# Nanobody substitutions against a PemK/MazF family toxin

The target was a bacterial type II toxin-antitoxin system toxin of the PemK/MazF family.

Target sequence: MTSWEVYEADLGWGPHPVVVISHPARATRKEFVEILDCATQRATRPPQDHEVVLGQSDGLDWPTFCKCDCIYAVPRGELKKHRGNVALERRRQIVRTVISAHGWNAL

Starting nanobody, numbered sequentially along the chain: QVQLVESGGGLVQAGGSLRLSCVVSGSDFSYSNYGWYRQAPGKQRELVAAIFDDGYTHYVDSVKGRFTISKDNAKKTVYLQMNSLKPEDTADYFCNLWYGDGGIGEVWGQGTQVTVSS

In silico complex, binder last:
């Protein structure tokens, strides 16, 4: 397990995609990993300011919002099924969106 | 255990229509999501259409306007209506079940072959 991998996690309401954003050393060693939660794009709407759309190049079968406004720490054992890796271009979009969603770009 | 049984495949001329069925047993049919996938020889299995437990549907661009996914809760059956069939639609078609917002569950049917001749 390392940064930018996409997994399915079941946190109590069924499997759904998550993106690992932990530093690679943490993702390898720590009991808890930092993730961004994802949700299926169930309507034809543009992403909100905190959302980045993932798709087939990221290991997902349909457009999926990666929600960048809340970073969760979850037990590494909750990450079950590896789906793929976030594409490099999307990694940059996610980083910028995490920064802006937390107001860090206004420092 | 959940079982998925596909049927309705066959040989059809280009421009024709077929309706695939996936009969589901051993699950809470209404609370599950279903997808039709296809695999041509030597290619990876790819999504065709998905229907979610809330009725939302998604289609890949190559089938939009030609294919329709639907379900009948009383019969515990998922359908794929395929119209305006093209030779590139030739593949084995598979039904898949999952829960939540995840994709591709562990449960697959055995598949049904669709062959579209020119």

All structures and binding outcomes here were computed, not measured.

## Trial 1: G102S

Binder G102, in CDR3, made a backbone-to-backbone hydrogen bond with target P15. Serine there was predicted to be damaging, and the complex could not be modelled reliably. The starting loop may have depended on glycine's flexibility or small size.

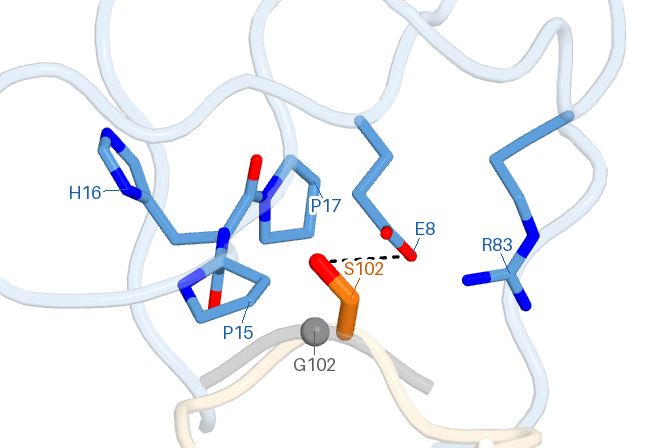
G102S near target E8, P15 and R83, with the old side chain gray, the new one orange and target residues blue. In every panel, a dashed line is a polar contact in that particular model; only those that persist from model to model count as bonds in the text.

## Trial 2: F52L, D54W, G102L

In the binder's CDR2, F52 lay against target T40, R42 and W62, while D54 formed a salt bridge with target R42. Binder G102 bonded to target P15. Changing all three was expected to hurt, and no dependable pose emerged. Losing an aromatic face, removing a charge or crowding CDR3 could each have contributed.

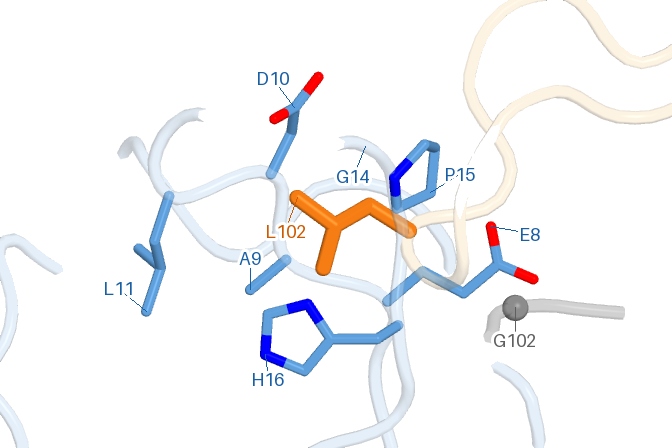
G102L laid onto the earlier pose, near target E8, P15 and H16.

## Trial 3: D54P, Y56D, G102L

Binder Y56 rested on target R42 and hydrogen-bonded to the backbone of target Q41. It was replaced along with the binder's salt-bridging D54 and loop glycine G102. The set was predicted to be damaging, with an uncertain binding mode. Proline cannot pair with arginine, and aspartate lacks tyrosine's ring and reach, though neither effect was isolated.

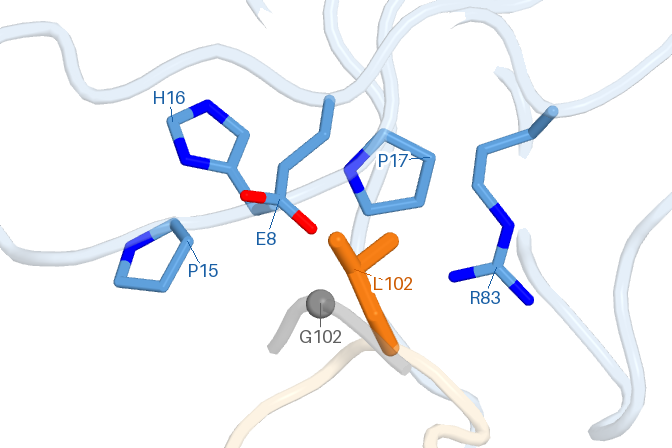
G102L beside target E8, P15, H16 and R83.

## Trial 4: G102R

A long, positive side chain replaced binder G102, the backbone partner of target P15. This was expected to hurt, and the pose was unreliable. Since small serine had also fared poorly, the starting loop probably favored having no side chain here.

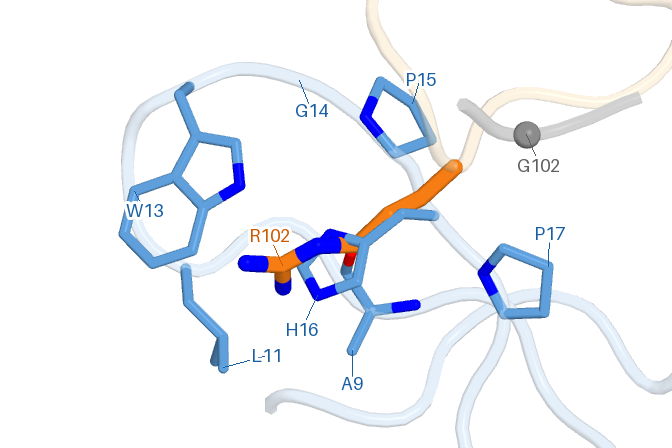
G102R overlaid on the earlier pose, near target W13, P15 and H16.

## Trial 5: D54V, H58I

Binder D54 paired with target R42, and binder H58, also in CDR2, sat against target W62 and P63. Two branched hydrophobic replacements were predicted to be damaging and gave no trustworthy complex. Valine cannot form the salt bridge, and isoleucine may suit the tryptophan less well than a flat ring.

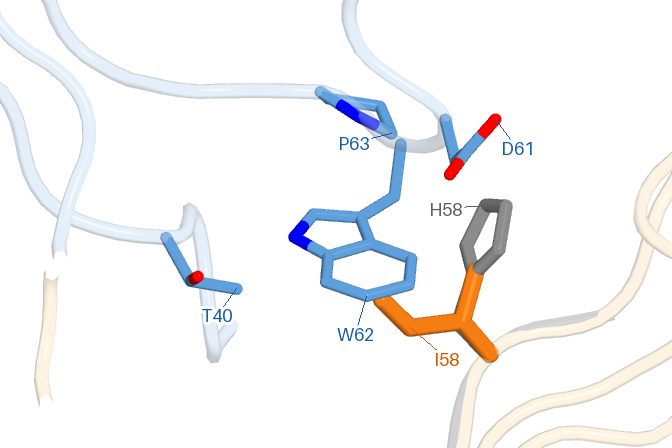
H58I on the earlier pose, beside target W62 and P63.

## Trial 6: F52Q, Y56R, D101S

Binder F52 and Y56 flanked target R42. In CDR3, binder D101 formed a salt bridge with that arginine, hydrogen-bonded to target T40 and P15, and touched target A39. The substitutions were expected to hurt, leaving the pose unresolved. Replacing rings and an acid around an arginine, while adding positive charge, plausibly spoiled its surroundings.

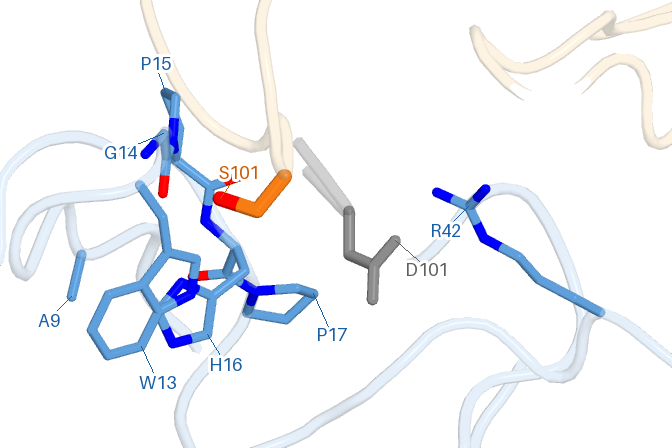
D101S placed on the earlier pose, near target P15, H16 and R42.

## Trial 7: F52Y, G100L, D101T

Binder G100 only grazed target P15 and R42, whereas binder F52 and D101 both engaged target T40 and R42. Together, the changes were predicted to be damaging, and no convincing pose was found. Tyrosine kept the ring, so the lost acid or added CDR3 bulk seemed likelier causes.

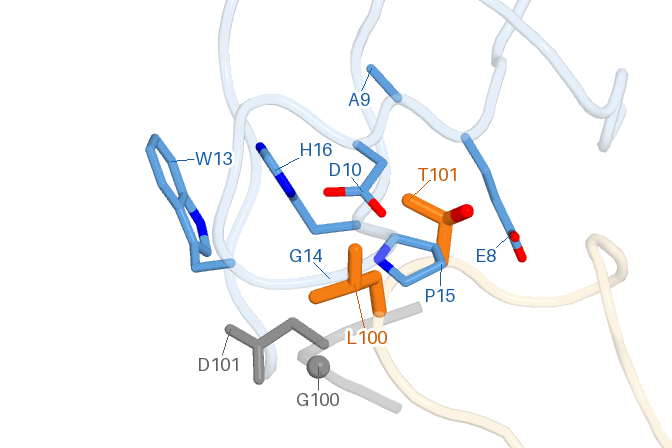
D101T and G100L on the earlier pose, near target E8, P15 and H16.

## Trial 8: G102I, G103P

The backbones of binder G102 and G103 hydrogen-bonded to target P15 and E8, respectively. Replacing both was expected to hurt, and the binder could not be placed with confidence. Isoleucine and proline restrict the backbone, and proline has no amide hydrogen to donate, so the loop may have lost its fit.

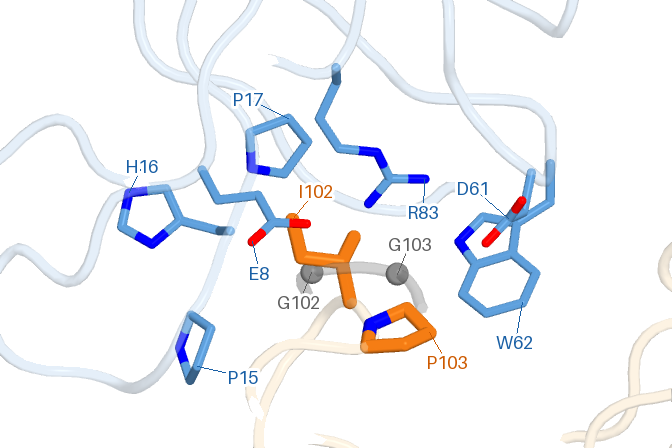
G102I and G103P near target E8, P15, D61 and R83.

## Trial 9: W98L, I104P

In CDR3, binder W98 leaned on target W62, while binder I104 touched target D61 and made a backbone hydrogen bond to target K81. This pair was predicted to be strongly advantageous and became the best design so far.

Binder L98 still met target W62, and the backbone of P104 bonded to target R83. Binder Y99 gained packing against target E8, P15 and K81, while binder D101 and G102 lost their backbone bonds to target P15. A smaller residue at 98 and a stiffer one at 104 probably reseated the loop, but their contributions could not be separated.

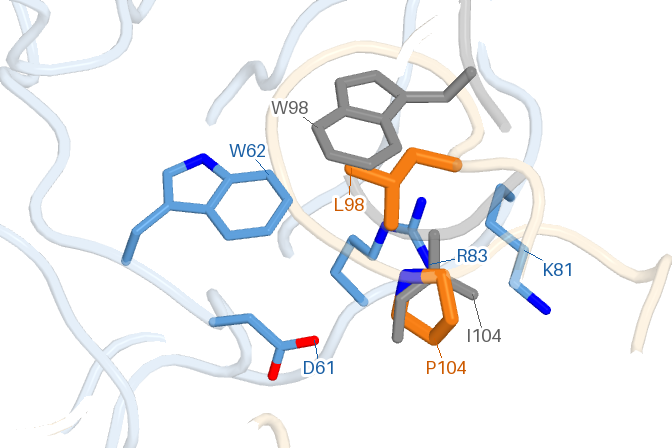
I104P and W98L with target D61, W62, K81 and R83.

## Trial 10: L98W, G103P, P104I

In the new best design, binder L98 touched target W62, and the backbones of binder G103 and P104 bonded to target R83. Restoring the original residues at 98 and 104 while putting proline at 103 was expected to hurt badly. No reliable pose remained. The reversions presumably undid the reseating, and proline evidently could not do the same job one position earlier.

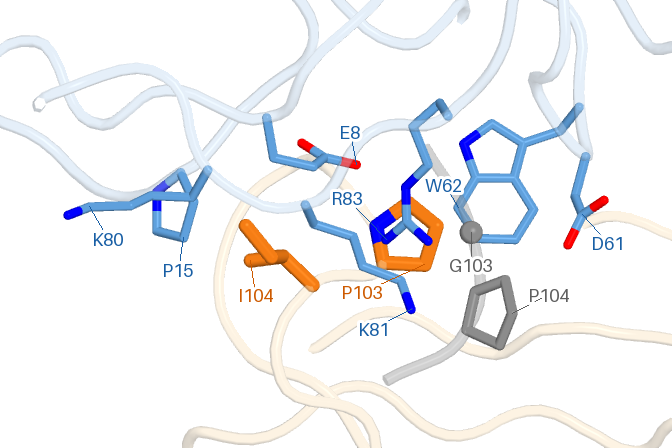
P104I and G103P laid onto the earlier pose, near target D61, K81 and R83.

## Trial 11: E106D

Binder E106, in CDR3, formed a salt bridge with target K81. Shortening it was predicted to be tolerated, with essentially no change, and was not carried forward. Aspartate kept the bridge, suggesting that the flexible lysine could reach either acid.

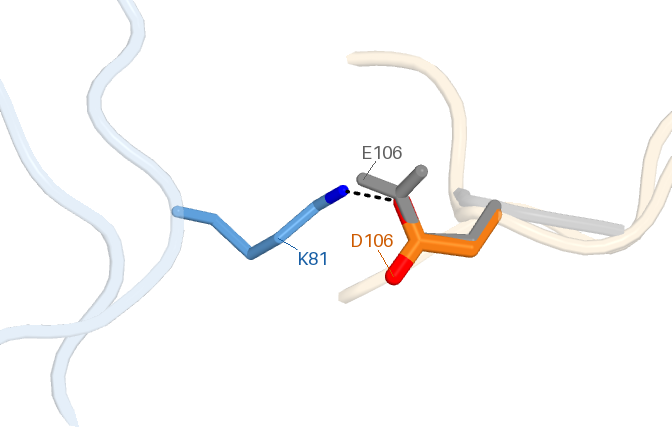
E106D beside target K81.

## Trial 12: E106W

Here binder E106, the partner of target K81, became a large, neutral aromatic. The substitution was predicted to be severely damaging, with no credible pose. Given aspartate's result, the likely cause was lost charge, added bulk or both.

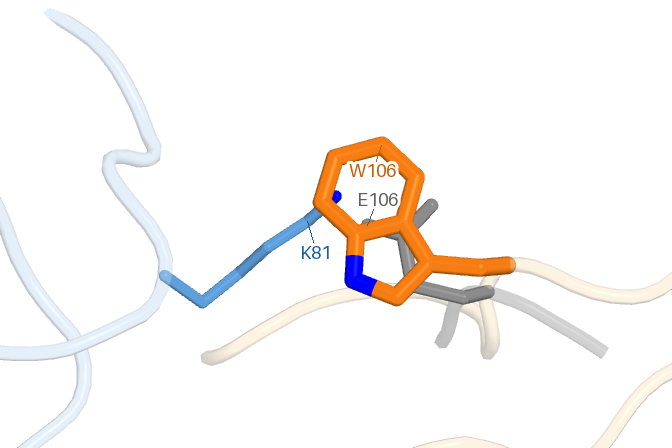
E106W overlaid on the earlier pose, beside target K81.

## Trial 13: F52Y, L98V, D101S

Binder F52 and L98 both touched target W62, with F52 also against target R42. Binder D101 now bridged to target R42, touched H16 and hydrogen-bonded to E8, T40 and W62 of the target. The combination was expected to hurt greatly, and its pose was uncertain. Again a poor result accompanied removal of the acid at 101, although shorter valine or tyrosine's hydroxyl could also have mattered.

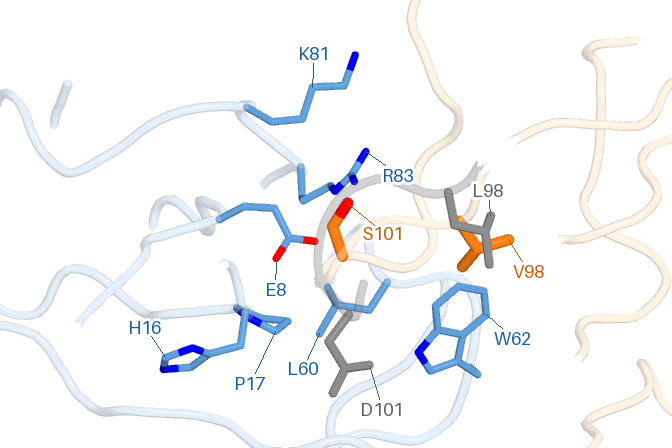
D101S and L98V on the earlier pose, near target E8, H16 and W62.

## Trial 14: H58F

Binder H58 lay against target W62 and P63. Phenylalanine was predicted to be tolerated, leaving the best design so far in place. It kept the same contacts, so a flat ring seemed sufficient without histidine's polar atoms.

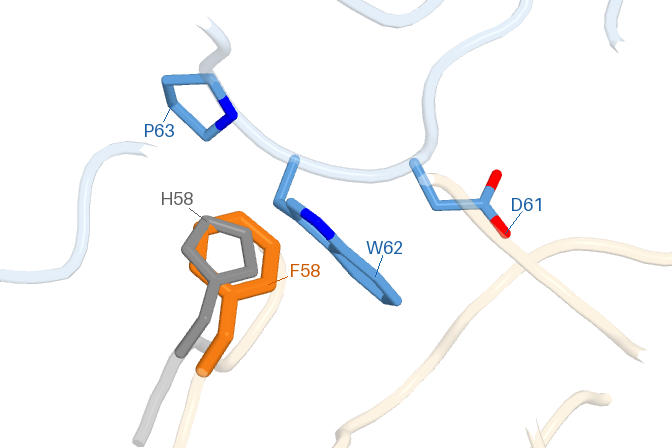
H58F beside target D61, W62 and P63.

## Trial 15: H58Y, G102S, E106D

Binder H58 touched target W62 and P63, binder G102 made backbone bonds to target E8 and D61, and binder E106 paired with target K81. The three substitutions were expected to help, and all were carried forward.

Binder Y58 and D106 kept their predecessors' contacts. Binder S102 hydrogen-bonded to target E8 and R83 and nestled against target P15 and H16, while binder D101 regained its backbone bond to P15. Binder L47 lost contact with target W62, and binder Y99 with target K81 and R83.

Serine's new bonds offered a plausible explanation, although tyrosine was never tested alone. G102S had been predicted to hurt the starting design, so the reseated loop may have created a place for its hydroxyl.

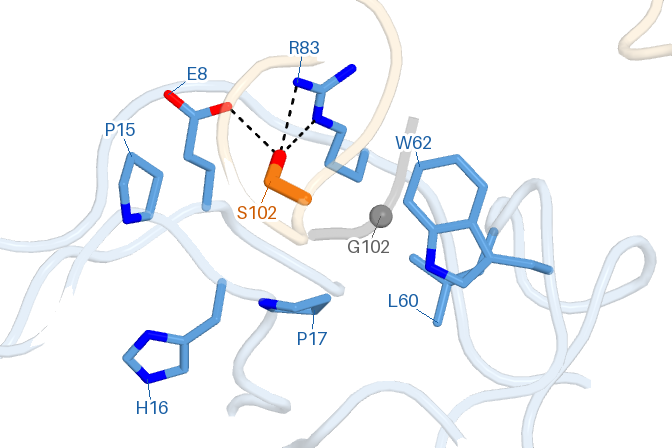
G102S among target E8, P15, H16 and R83.

## Trial 16: Y99D

Binder Y99, in CDR3, now rested on target E8 and P15. Aspartate was predicted to be advantageous, giving a new best design so far. It formed salt bridges with target K81 and R83, which apparently outweighed both its closeness to negatively charged target E8 and the loss of binder D53's bridge to target R42.

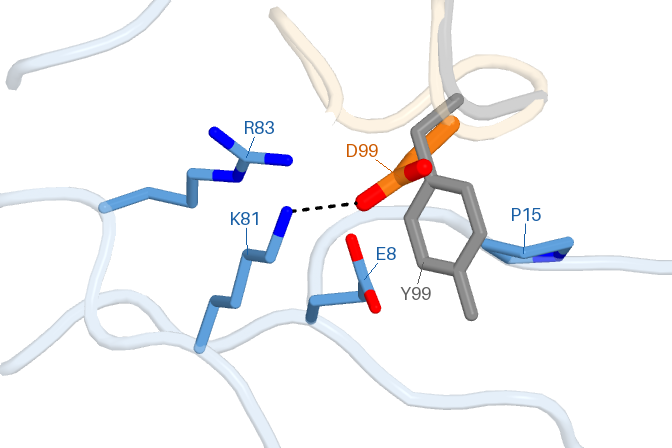
Y99D with target E8, P15, K81 and R83.

## Trial 17: F52L, G105S

Binder F52 covered target T40, R42 and W62, while binder G105, in CDR3, only brushed target K81. This pair was expected to hurt substantially. Binder L52 was left with a glancing contact to target R42, and S105 remained marginal to target K81. Lost aromatic packing was the likelier cause, though serine might also have strained the loop.

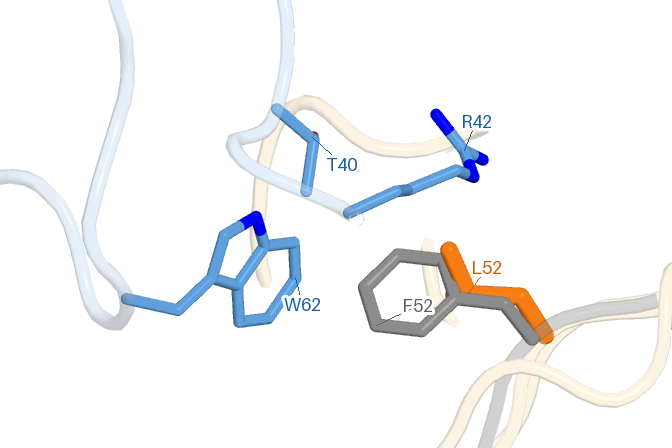
F52L near target T40, R42 and W62.

## What the target wants from a binder

The best design overall came from trial 16 and carried H58Y, W98L, Y99D, G102S, I104P and E106D. It had a confidently modelled interface and was predicted to bind far better than the start.

Final sequence: QVQLVESGGGLVQAGGSLRLSCVVSGSDFSYSNYGWYRQAPGKQRELVAAIFDDGYTYYVDSVKGRFTISKDNAKKTVYLQMNSLKPEDTADYFCNLLDGDSGPGDVWGQGTQVTVSS

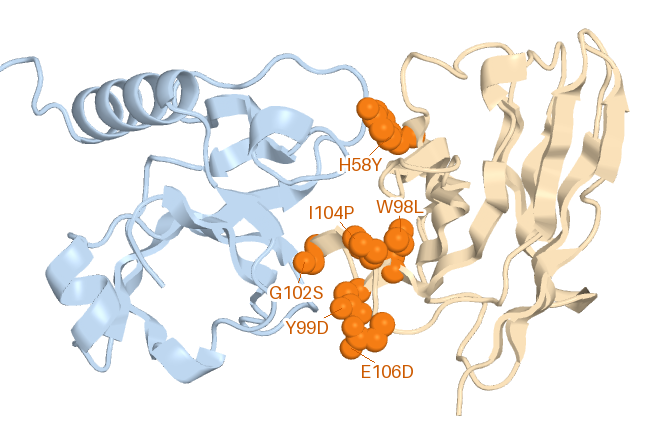
The final complex, with the target pale blue, the binder pale orange and side chains that differ from the start as orange spheres.

The predictions favored surrounding target R42 with acids at binder 54 and 101 and rings at binder 52 and 56. Target W62 was met by binder A50, F52, L98 and an aromatic at 58. Support for these choices came mostly from combined substitutions. Framework Y37 and L47 of the binder contacted target D61 but were never varied.

The clearest single-position evidence concerned target K81 and R83: the predictions favored aspartate at binder 99 and either acid at 106. The largest predicted gain came from binder L98 and P104 together, and serine at 102 appeared in an improved design only with that pair present.

The predictions argued against tryptophan at binder 106 and against replacing G102 in the starting loop. With less certainty, they also disfavored proline at 103 and stripping the acids or rings from around target R42.